The target is the YjcQ protein from an unclassified Bacillus: MFKEKLQLAILKEIKTGNKNFTRQKLQFSPTLLSEIIFDLVKNRLIADADFYRDGKYDLSTAELTLIGERYLHDHSDILCDYKGLSSINDWLKIDIKRG

The starting antibody Fv, numbered sequentially along each chain, is: VH: QVQLQQSGPELVKPGASVKISCKASGYTSTNDFANWVKQRPGQGLEWIGRINMNNGITNYSEKFKGKATLTADKSSSTAYMHLSSLTSVDSAVYFCARYFRNSDGGYYADYWGQGTSVTVSS VL: DILLTQSPAILSVSPGERVSLSCRASQSVVVNLHWYQQRTNGSPRPLIKYADELESGIPSRFSGSGSGTDFTLNINSVESEDIADYFCQQTFMAVKTFGAGTKLELK

Backbone model:
């Protein structure tokens, strides 16, 4: 659920043109975010992402494929109360105080 | 029908520059990349670089930095490659390859121009 | 830069034979590996995209497989028109690269 919610949120942000988000705005390890991005490519949900040998990526030209659009549509119930990156940690129900 | 037309053959002297063009017709797209590829006689394909036709952002192979400069004219859907300070090793066929998302949002469409022969002779 | 190693460099075949051409990447390119055919004096022709997706208009005797670092192009029953050079290309990294190619020729 957590990884699926994050995957869908990132996919929605790419669809709406927000492709410049940084790892520092999210309370996740850089490894988790990179894994999500690589999984989106592997599952053909996005195209035109660029990757660099230092582990960095650039989503500025990335767009959803038809498979990605359908995936986002079919799981739209999961996104119904998603409000954007500024609220993503609350929406993902990450409780840092328990950590 | 997408069609790519590259500019004609160039015969030039060492030290000269050339600018070759690649014009696309028959489509519209929000992602449109022009890739440039070098092929010397009897050799394989070398990727030179690409330009995003919509925003002008470029990426180059390290080997071709300083040799090739990519530009685009979005209004005419024409990509350009400028090759400077030509020597005999620059004699090759140069291909333009355009790819973009289909109008229905599907996978890349991948089209290749006919190639432009550049011959550097002393 | 990602190195793509194609093998064999030259493959001699008779019509009707089944052939497999290898492309190995120096690091994972996930599924962003594409195959092209180039006939003498021709432009590269797209065959397979994303490891296994056959391009429109390409005969079904062509197929592709693989992910990560090891990729294969198969021609189930070679025809004389298939005599050409075959190149793999990765587009996973921002700097794109091609393999050196496999030349398919008649015995």
């Amino acid at each position: 659920m957590f990884k699926e919610k994050l995957q869908l949120a990132i996919l929605k942000e790419i669809k709406t043109g927000n492709k410049n988000f940084t790892r520092q705005k999210l309370q996740f390890s850089p490894t988790l975010l990179s894994e999500i991005i690589f999984d989106l490519v592997k599952n053909r949900l996005i195209a035109d992402a660029d990757f660099y040998r230092d582990g960095k990526y650039d989503l500025s030209t990335a767009e959803l494929t038809l498979i990605g659009e359908r995936y986002l549509h079919d799981h739209s119930d999961i996104l119904c109360d998603y409000k954007g990156l500024s609220s993503i940690n609350d929406w993902l129900k990450i409780d840092i105080k328990r950590g | 029908q997408v069609q790519l037309q590259q500019s004609g053959p160039e015969l030039v002297k060492p030290g000269a520059s050339v600018k070759i063009s690649c014009k696309a017709s028959g489509y519209t797209s929000t992602n449109d990349f022009a890739n440039w590829v070098k092929q010397r006689p009897g050799q394989g394909l070398e990727w030179i670089g690409r330009i995003n036709m919509n925003n002008g952002i470029t990426n180059y192979s390290e080997k071709f930095k300083g040799k090739a400069t990519l530009t685009a004219d979005k209004s005419s859907s024409t990509a350009y490659m400028h090759l400077s300070s030509l020597t005999s090793v620059d004699s090759a066929v140069y291909f333009c390859a355009r790819y973009f998302r289909n109008s229905d949002g599907g996978y890349y469409a991948d089209y290749w121009g006919q190639g432009t022969s550049v011959t550097v002779s002393s | 830069d990602i190195l793509l190693t194609q093998s064999p460099a030259i493959l001699s075949v008779s019509p009707g034979e089944r052939v497999s051409l290898s492309c190995r990447a120096s690091q994972s390119v996930v599924v962003n590996l594409h195959w092209y055919q180039q006939r003498t004096n021709g432009s590269p022709r797209p065959l397979i995209k994303y490891a296994d997706e056959l391009e429109s208009g390409i005969p079904s005797r062509f197929s592709g497989s693989g992910s990560g670092t090891d990729f294969t192009l198969n021609i189930n029953s070679v025809e004389s028109e298939d005599i050409a050079d075959y190149f793999c290309q990765q587009t996973f990294m921002a700097v794109k690269t091609f393999g050196a190619g496999t030349k398919l020729e008649l015995k």

Nothing here has been assayed; every structure and every effect on binding is a model's prediction.

Trial 1 makes the swaps heavy Y108S, light N32F and light A94D. Assuming the binder acquires them, the complex is predicted to be far less stable. In the starting design, heavy Tyr108 hydrogen-bonds to target Asp48, and light Asn32 grazes target Val41. Light Ala94 rests against target Asp50 and Tyr52 while its backbone hydrogen-bonds to that of target Phe51. The variant cannot be placed reliably, but an aspartate beside target Asp50 would plausibly be repelled. The starting design remains the current lead.

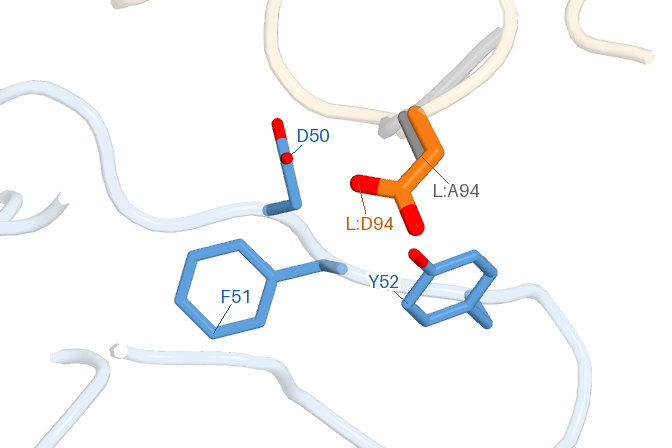
Light A94D is overlaid on the earlier pose near target Asp50, Phe51 and Tyr52, with the old side chain gray, the new one orange and target residues blue. In every panel, a dashed line is a polar contact in that particular model; the text goes by what most predictions agree on, which may be fewer bonds.

In trial 2, light E53R with light A94Y is predicted to be an affinity-reducing change. Light Glu53 forms a salt bridge with target Arg44, so arginine would bring like charges together. Tyrosine may also be too bulky for the space light Ala94 occupies. With no dependable structure for the variant, either explanation is possible.

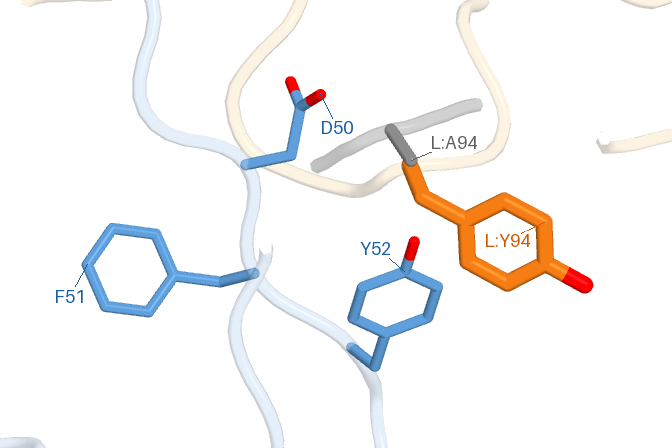
Light A94Y is shown with target Asp50, Phe51 and Tyr52.

If we introduce heavy R101E and heavy Y108N in trial 3, we can expect much looser binding. Heavy Arg101, in CDR-H3, lies against target Glu63, forms a salt bridge with it and hydrogen-bonds to the backbone of target Leu64. Glutamate would turn attraction into repulsion, and asparagine may not reproduce the bond from heavy Tyr108 to target Asp48. The variant's own contacts are uncertain.

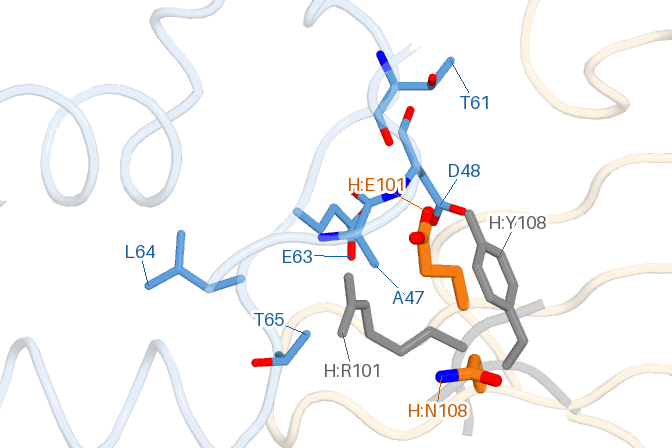
Heavy R101E and Y108N are overlaid on the earlier pose near target Asp48, Glu63 and Leu64.

Trial 4 gives the binder heavy G105Y and light M93I, and the modelled complex is far less stable. Heavy Gly105 makes a backbone-to-backbone hydrogen bond with target Leu66, while light Met93 lies along target Phe51, Tyr52 and Arg53. No clear pose emerges. Glycine may permit a loop shape that tyrosine resists, and branched isoleucine may fit less well than flexible methionine.

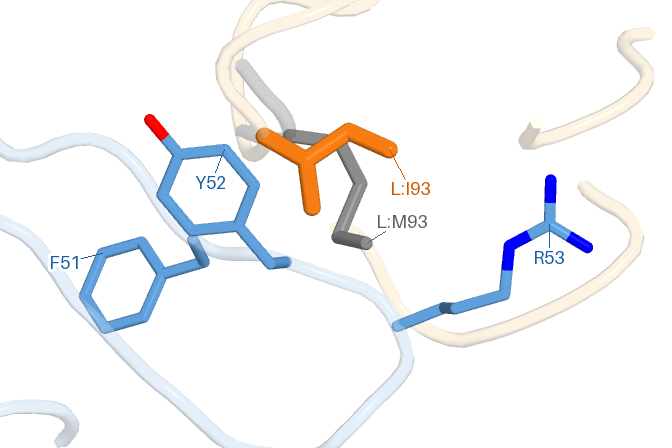
Light M93I is overlaid on the earlier pose beside target Phe51, Tyr52 and Arg53.

The trial 5 variant, heavy Y107P with light V30A, is computed to reduce affinity. Heavy Tyr107 has no lasting contact with the target, and light Val30 leans on target Lys42. The new arrangement is unresolved. Alanine offers less surface, but proline could also matter, since restricting the backbone can disturb a loop even from a position outside the interface.

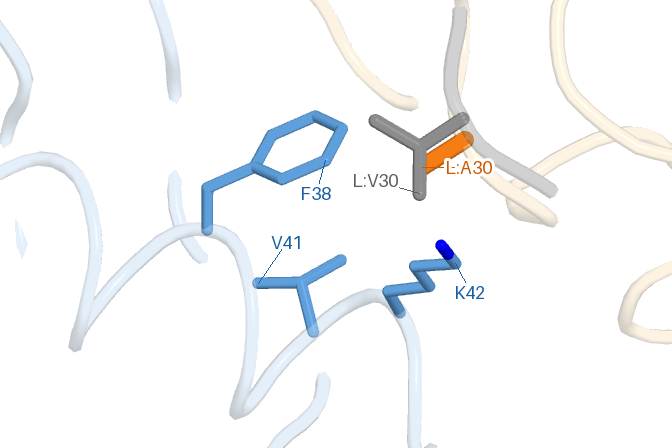
Light V30A is shown with target Phe38, Val41 and Lys42.

With light M93L and light A94P in trial 6, the prediction is much looser binding. The original CDR-L3 pair covers the target from Asp50 to Arg53. Proline has no amide hydrogen and constrains the chain, so it could disrupt the backbone pairing of light Ala94 with target Phe51. This is an inference, as the variant has no trustworthy pose and leucine may contribute.

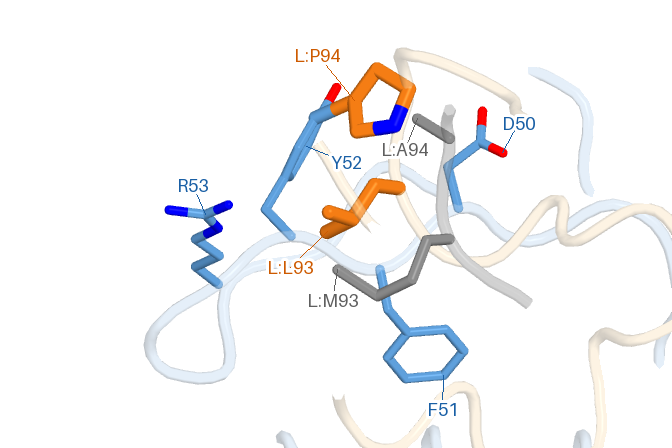
Light M93L and A94P are shown with target Asp50, Phe51, Tyr52 and Arg53.

Should the binder acquire heavy Y107R and light F92I, as in trial 7, the complex is expected to be less stable. Light Phe92 nestles against target Phe38 and Phe51 and bonds to the latter's backbone. Isoleucine branches close to the main chain and may suit that site poorly. Heavy Tyr107 has no firm contact to lose, but without a reliable pose the added charge cannot be dismissed.

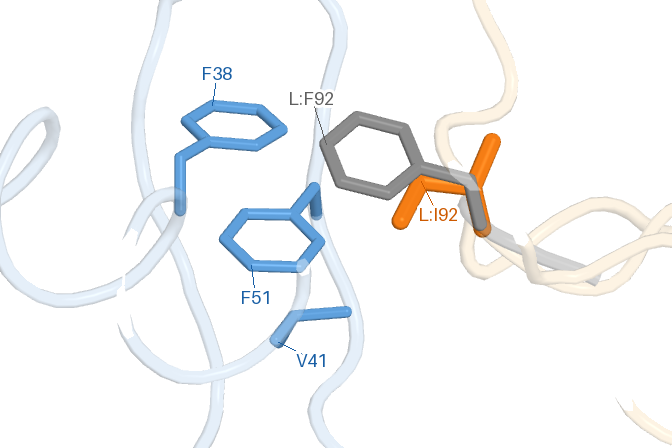
Light F92I is shown with target Phe38, Val41 and Phe51.

Trial 8 combines heavy D104P, light V31Y and light F92L, a change predicted to enhance affinity. Where heavy Asp104 made no consistent contact, proline meets target Glu63, Leu64 and Thr65, and a negative charge disappears near an acidic surface. Light Val31 only brushed target Val41, Lys42 and Arg44; tyrosine presses against them and hydrogen-bonds to the backbones of Val41 and Arg44. Light Leu92 gives up target Phe38 but keeps the packing and backbone bond with Phe51.

The binder also shifts, bringing heavy Arg50, Gly106 and Tyr107 into contact with target Asp48, while heavy Asn31 loses target Glu63 and heavy Phe33 loses target Thr61. No single swap can take the credit, and all three pass into the current lead.

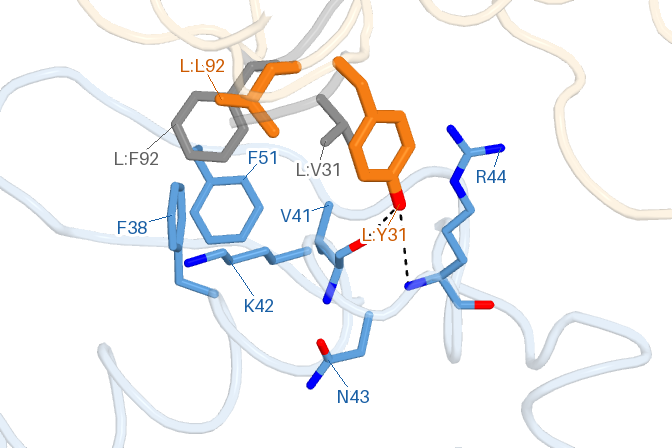
Light F92L and V31Y are shown with target Phe38, Val41, Lys42, Arg44 and Phe51.

If we add heavy N59Y, heavy P104L and light K96N in trial 9, predicted binding becomes far looser. Heavy Asn59 only skims target Asp50 and Thr61, but heavy Pro104 sits against target Glu63 through Thr65, and light Lys96 forms a salt bridge with target Asp50. The variant's placement is unclear. Losing that charge pair or the proline's rigidity could be costly.

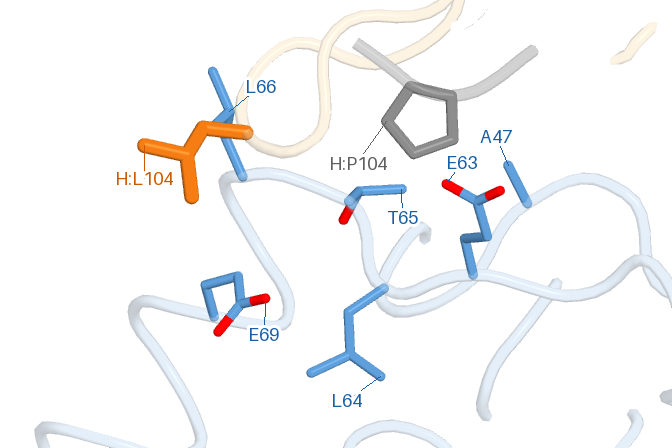
Heavy P104L is overlaid on the earlier pose near target Glu63, Leu64, Thr65 and Leu66.

Once the binder acquires light V30A and light T91I in trial 10, the computed complex is more stable. Light Ala30 touches target Phe38 and Lys42 just as valine did, and light position 91 has no persistent contact before or after, so local contacts do not explain the gain. The pose moves, however. Heavy Arg50 transfers its salt bridge from target Asp48 to Asp50, heavy Arg101 pairs with target Asp48, and heavy Phe33 regains target Thr61, while heavy Pro104 leaves target Glu63 and Thr65.

Both swaps join the current lead. Light V30A also appeared in trial 5, a reminder that a losing pair does not condemn each member.

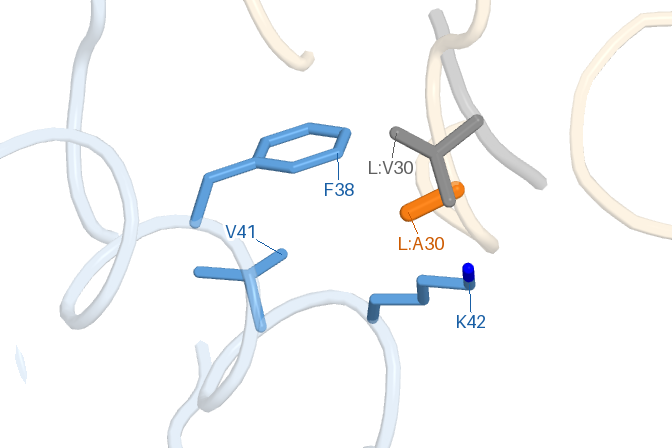
Light V30A is shown beside target Phe38, Val41 and Lys42.

In trial 11, heavy R101D with heavy G105D is predicted to be strongly affinity-reducing. Heavy Arg101 now forms salt bridges with target Asp48 and Glu63, and heavy Gly105 lies just within reach of that glutamate. Although the new pose is uncertain, adding carboxylates to this acidic patch probably causes repulsion, consistent with trial 3.

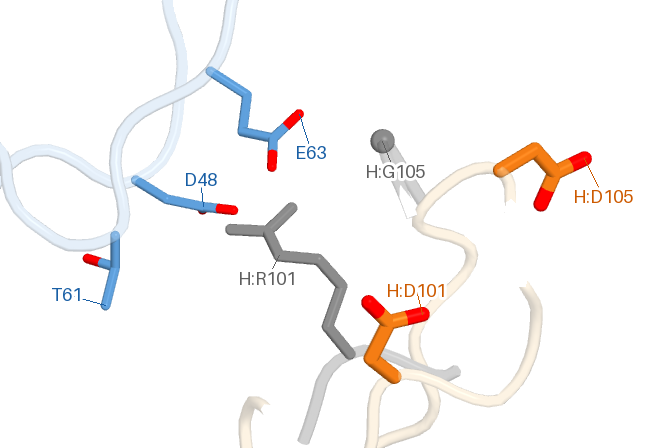
Heavy R101D and G105D are overlaid on the earlier pose near target Asp48, Thr61 and Glu63.

Introducing heavy F33L and light D52L in trial 12 gives tighter predicted binding. Heavy Leu33 keeps the contact that phenylalanine made with target Thr61. Light Asp52 had a salt bridge to target Arg44, which leucine merely grazes, and elsewhere heavy Asn59 gains a hydrogen bond to target Tyr52. The contacts explain little here, though an exposed salt bridge can be worth less than it appears because water competes for both charges. The current lead takes both swaps.

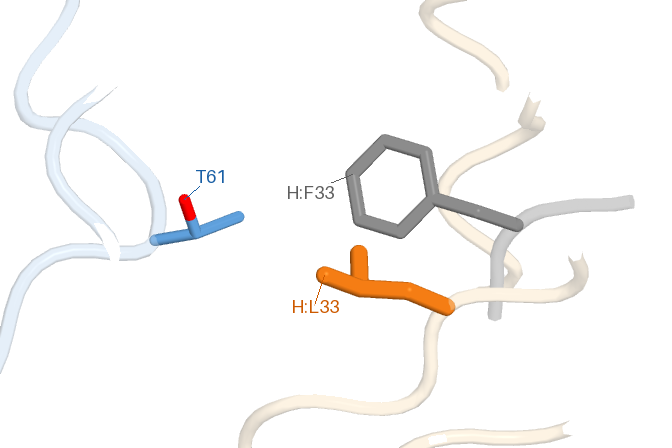
Heavy F33L is shown with target Thr61.

Assuming the binder takes on heavy N31I and heavy G105S in trial 13, the complex is predicted to be much less stable. Heavy Asn31 hydrogen-bonds to target Glu63 and the backbone of Thr61, and heavy Gly105 pairs with the backbone of target Leu66. Neither replacement holds on to the target. The pose shifts and heavy Tyr107 meets target Asp48, apparently too little to offset the missing bonds.

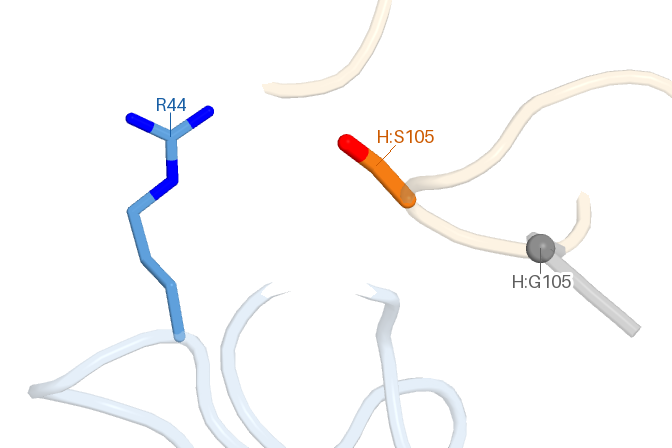
Heavy G105S is shown with target Arg44, with the old binder overlaid on the new pose.

Trial 14 pairs heavy N31M with light Y31W, a change modelled as sharply reducing affinity. Methionine lacks the amide that lets heavy Asn31 make side-chain hydrogen bonds, and tryptophan may crowd the spot where light Tyr31 rests on target Arg44. The variant finds no convincing position, leaving both ideas open.

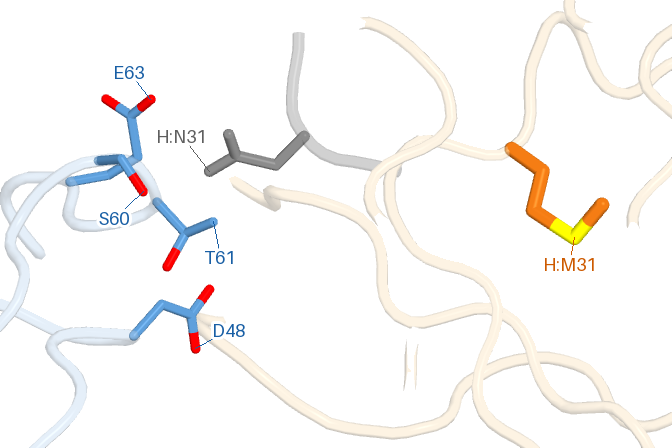
Heavy N31M is overlaid on the earlier pose near target Asp48, Ser60, Thr61 and Glu63.

If we introduce heavy Y108S and light Y50I in trial 15, we can expect tighter binding. Heavy Tyr108 no longer has a regular partner, whereas serine hydrogen-bonds to target Asp48 through both backbone and side chain. Light Tyr50 had touched target Ala47 and bonded to Asp48, and isoleucine does neither, so the serine may be taking over at that aspartate. Heavy Arg101 gains a bond to the backbone of target Thr61, and light Glu53 loses its salt bridge with target Arg44. Both swaps enter the current lead, although heavy Y108S fared badly in different company in trial 1.

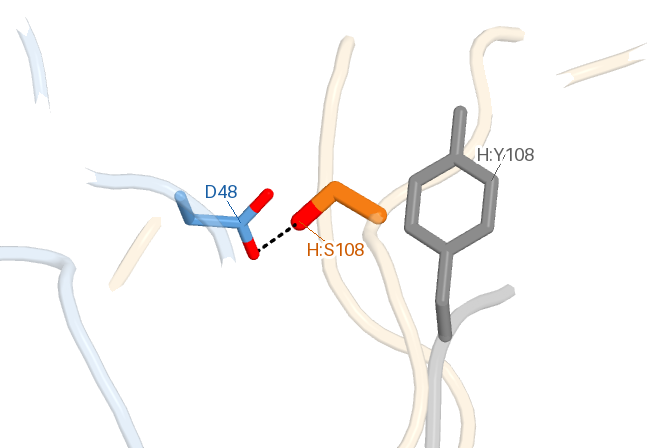
Heavy Y108S is shown with target Asp48.

Given heavy Y107Q, light N32Y and light A94P in trial 16, the complex is computed to be far less stable. Heavy Tyr107 now lies against target Ala47 and Thr65, so its ring has contacts to lose. Tyrosine could crowd the place where light Asn32 brushes target Val41, and proline again threatens the backbone bond to target Phe51. No reliable pose separates these possibilities.

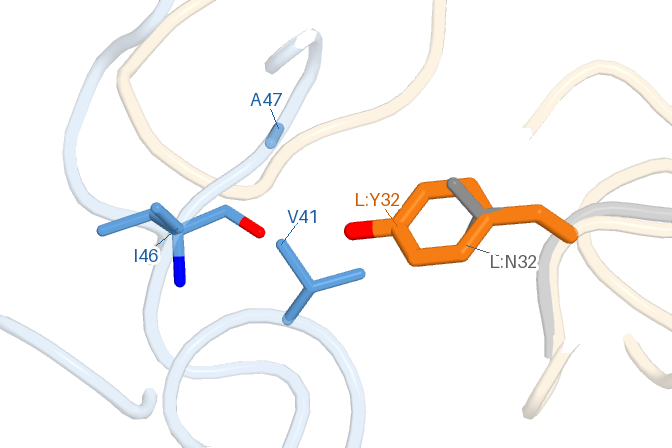
Light N32Y is overlaid on the earlier pose near target Val41, Ile46 and Ala47.

The trial 17 variant, heavy Y107P with light A94I, is predicted to reduce affinity greatly. Light Ile94 preserves alanine's contacts, but heavy Pro107 lets go of target Ala47 and Thr65. Hydrogen bonds involving the backbone also vanish between heavy Arg101 and target Thr61, heavy Gly105 and target Leu66, and heavy Ser108 and target Asp48. Although heavy Tyr99 picks up that aspartate, the pattern suggests that proline distorts CDR-H3.

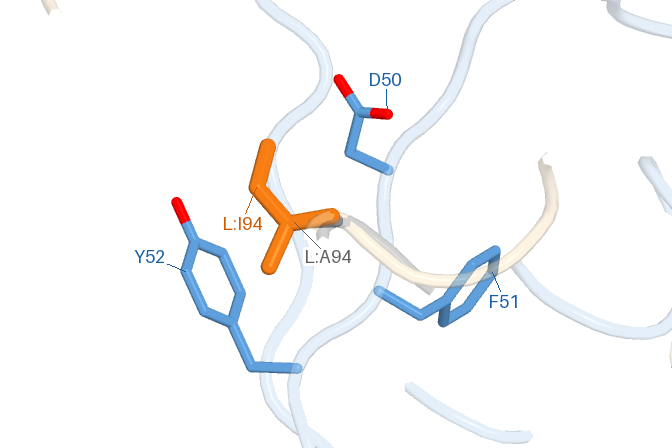
Light A94I is shown with target Asp50, Phe51 and Tyr52.

With heavy Y99Q and light N32D in trial 18, modelled binding is much looser. Before and after, heavy position 99 only skims target Asp48, and light position 32 only skims target Val41. Heavy Arg101 loses its bond to the backbone of target Thr61, while light Glu53 regains its salt bridge with target Arg44. These modest changes do not explain so large a loss.

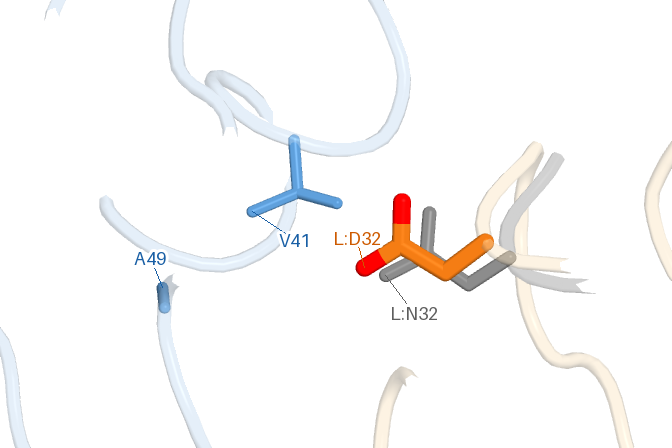
Light N32D is shown with target Val41 and Ala49.

The best design overall comes from trial 15 and carries heavy F33L, D104P and Y108S with light V30A, V31Y, Y50I, D52L, T91I and F92L. It is predicted to bind far better than the starting design, and its interface is modelled with confidence.

Its sequence is: VH: QVQLQQSGPELVKPGASVKISCKASGYTSTNDLANWVKQRPGQGLEWIGRINMNNGITNYSEKFKGKATLTADKSSSTAYMHLSSLTSVDSAVYFCARYFRNSPGGYSADYWGQGTSVTVSS VL: DILLTQSPAILSVSPGERVSLSCRASQSVAYNLHWYQQRTNGSPRPLIKIALELESGIPSRFSGSGSGTDFTLNINSVESEDIADYFCQQILMAVKTFGAGTKLELK

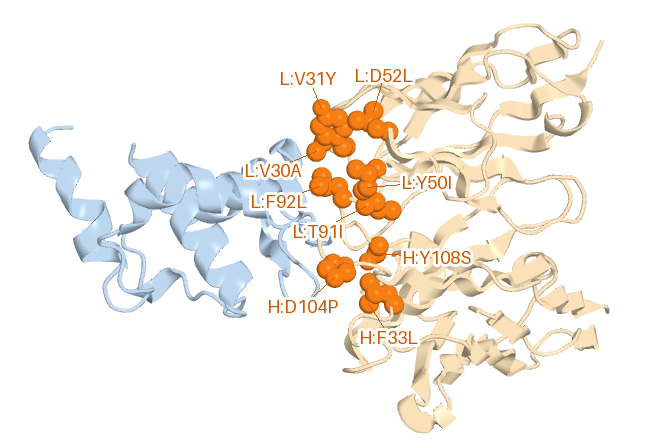
The whole final complex shows the target in pale blue and the binder in pale orange, with side chains that differ from the start as orange spheres.

For this target, the predictions favor positive charges and hydrogen-bond donors facing the acidic residues. Heavy Arg101 pairs with target Asp48 and Glu63, heavy Arg50 and light Lys96 pair with target Asp50, and a small hydroxyl at heavy position 108 suits target Asp48 in the final setting. Around them, the favored residues are a polar asparagine at heavy 31 beside target Thr61, a glycine at heavy 105 bonding to the backbone of target Leu66, and an aromatic ring at heavy 107 over target Ala47 and Thr65.

On the light chain, the predictions favor nonpolar side chains that preserve backbone pairing with target Phe51. Light Leu92, Met93 and Ala94 cover target Phe38 and the stretch from Asp50 to Arg53. A small residue suffices at light 30, and tyrosine at light 31 fits against target Arg44, whose salt bridges appear dispensable.

The predictions disfavor acids at heavy 101, nonpolar replacements at heavy 31, larger residues at heavy 105, proline at heavy 107 or light 94, and the other replacements tried at light 32, 93 and 94. Because every swap came with others, these preferences rest on combinations and may depend on the surrounding design.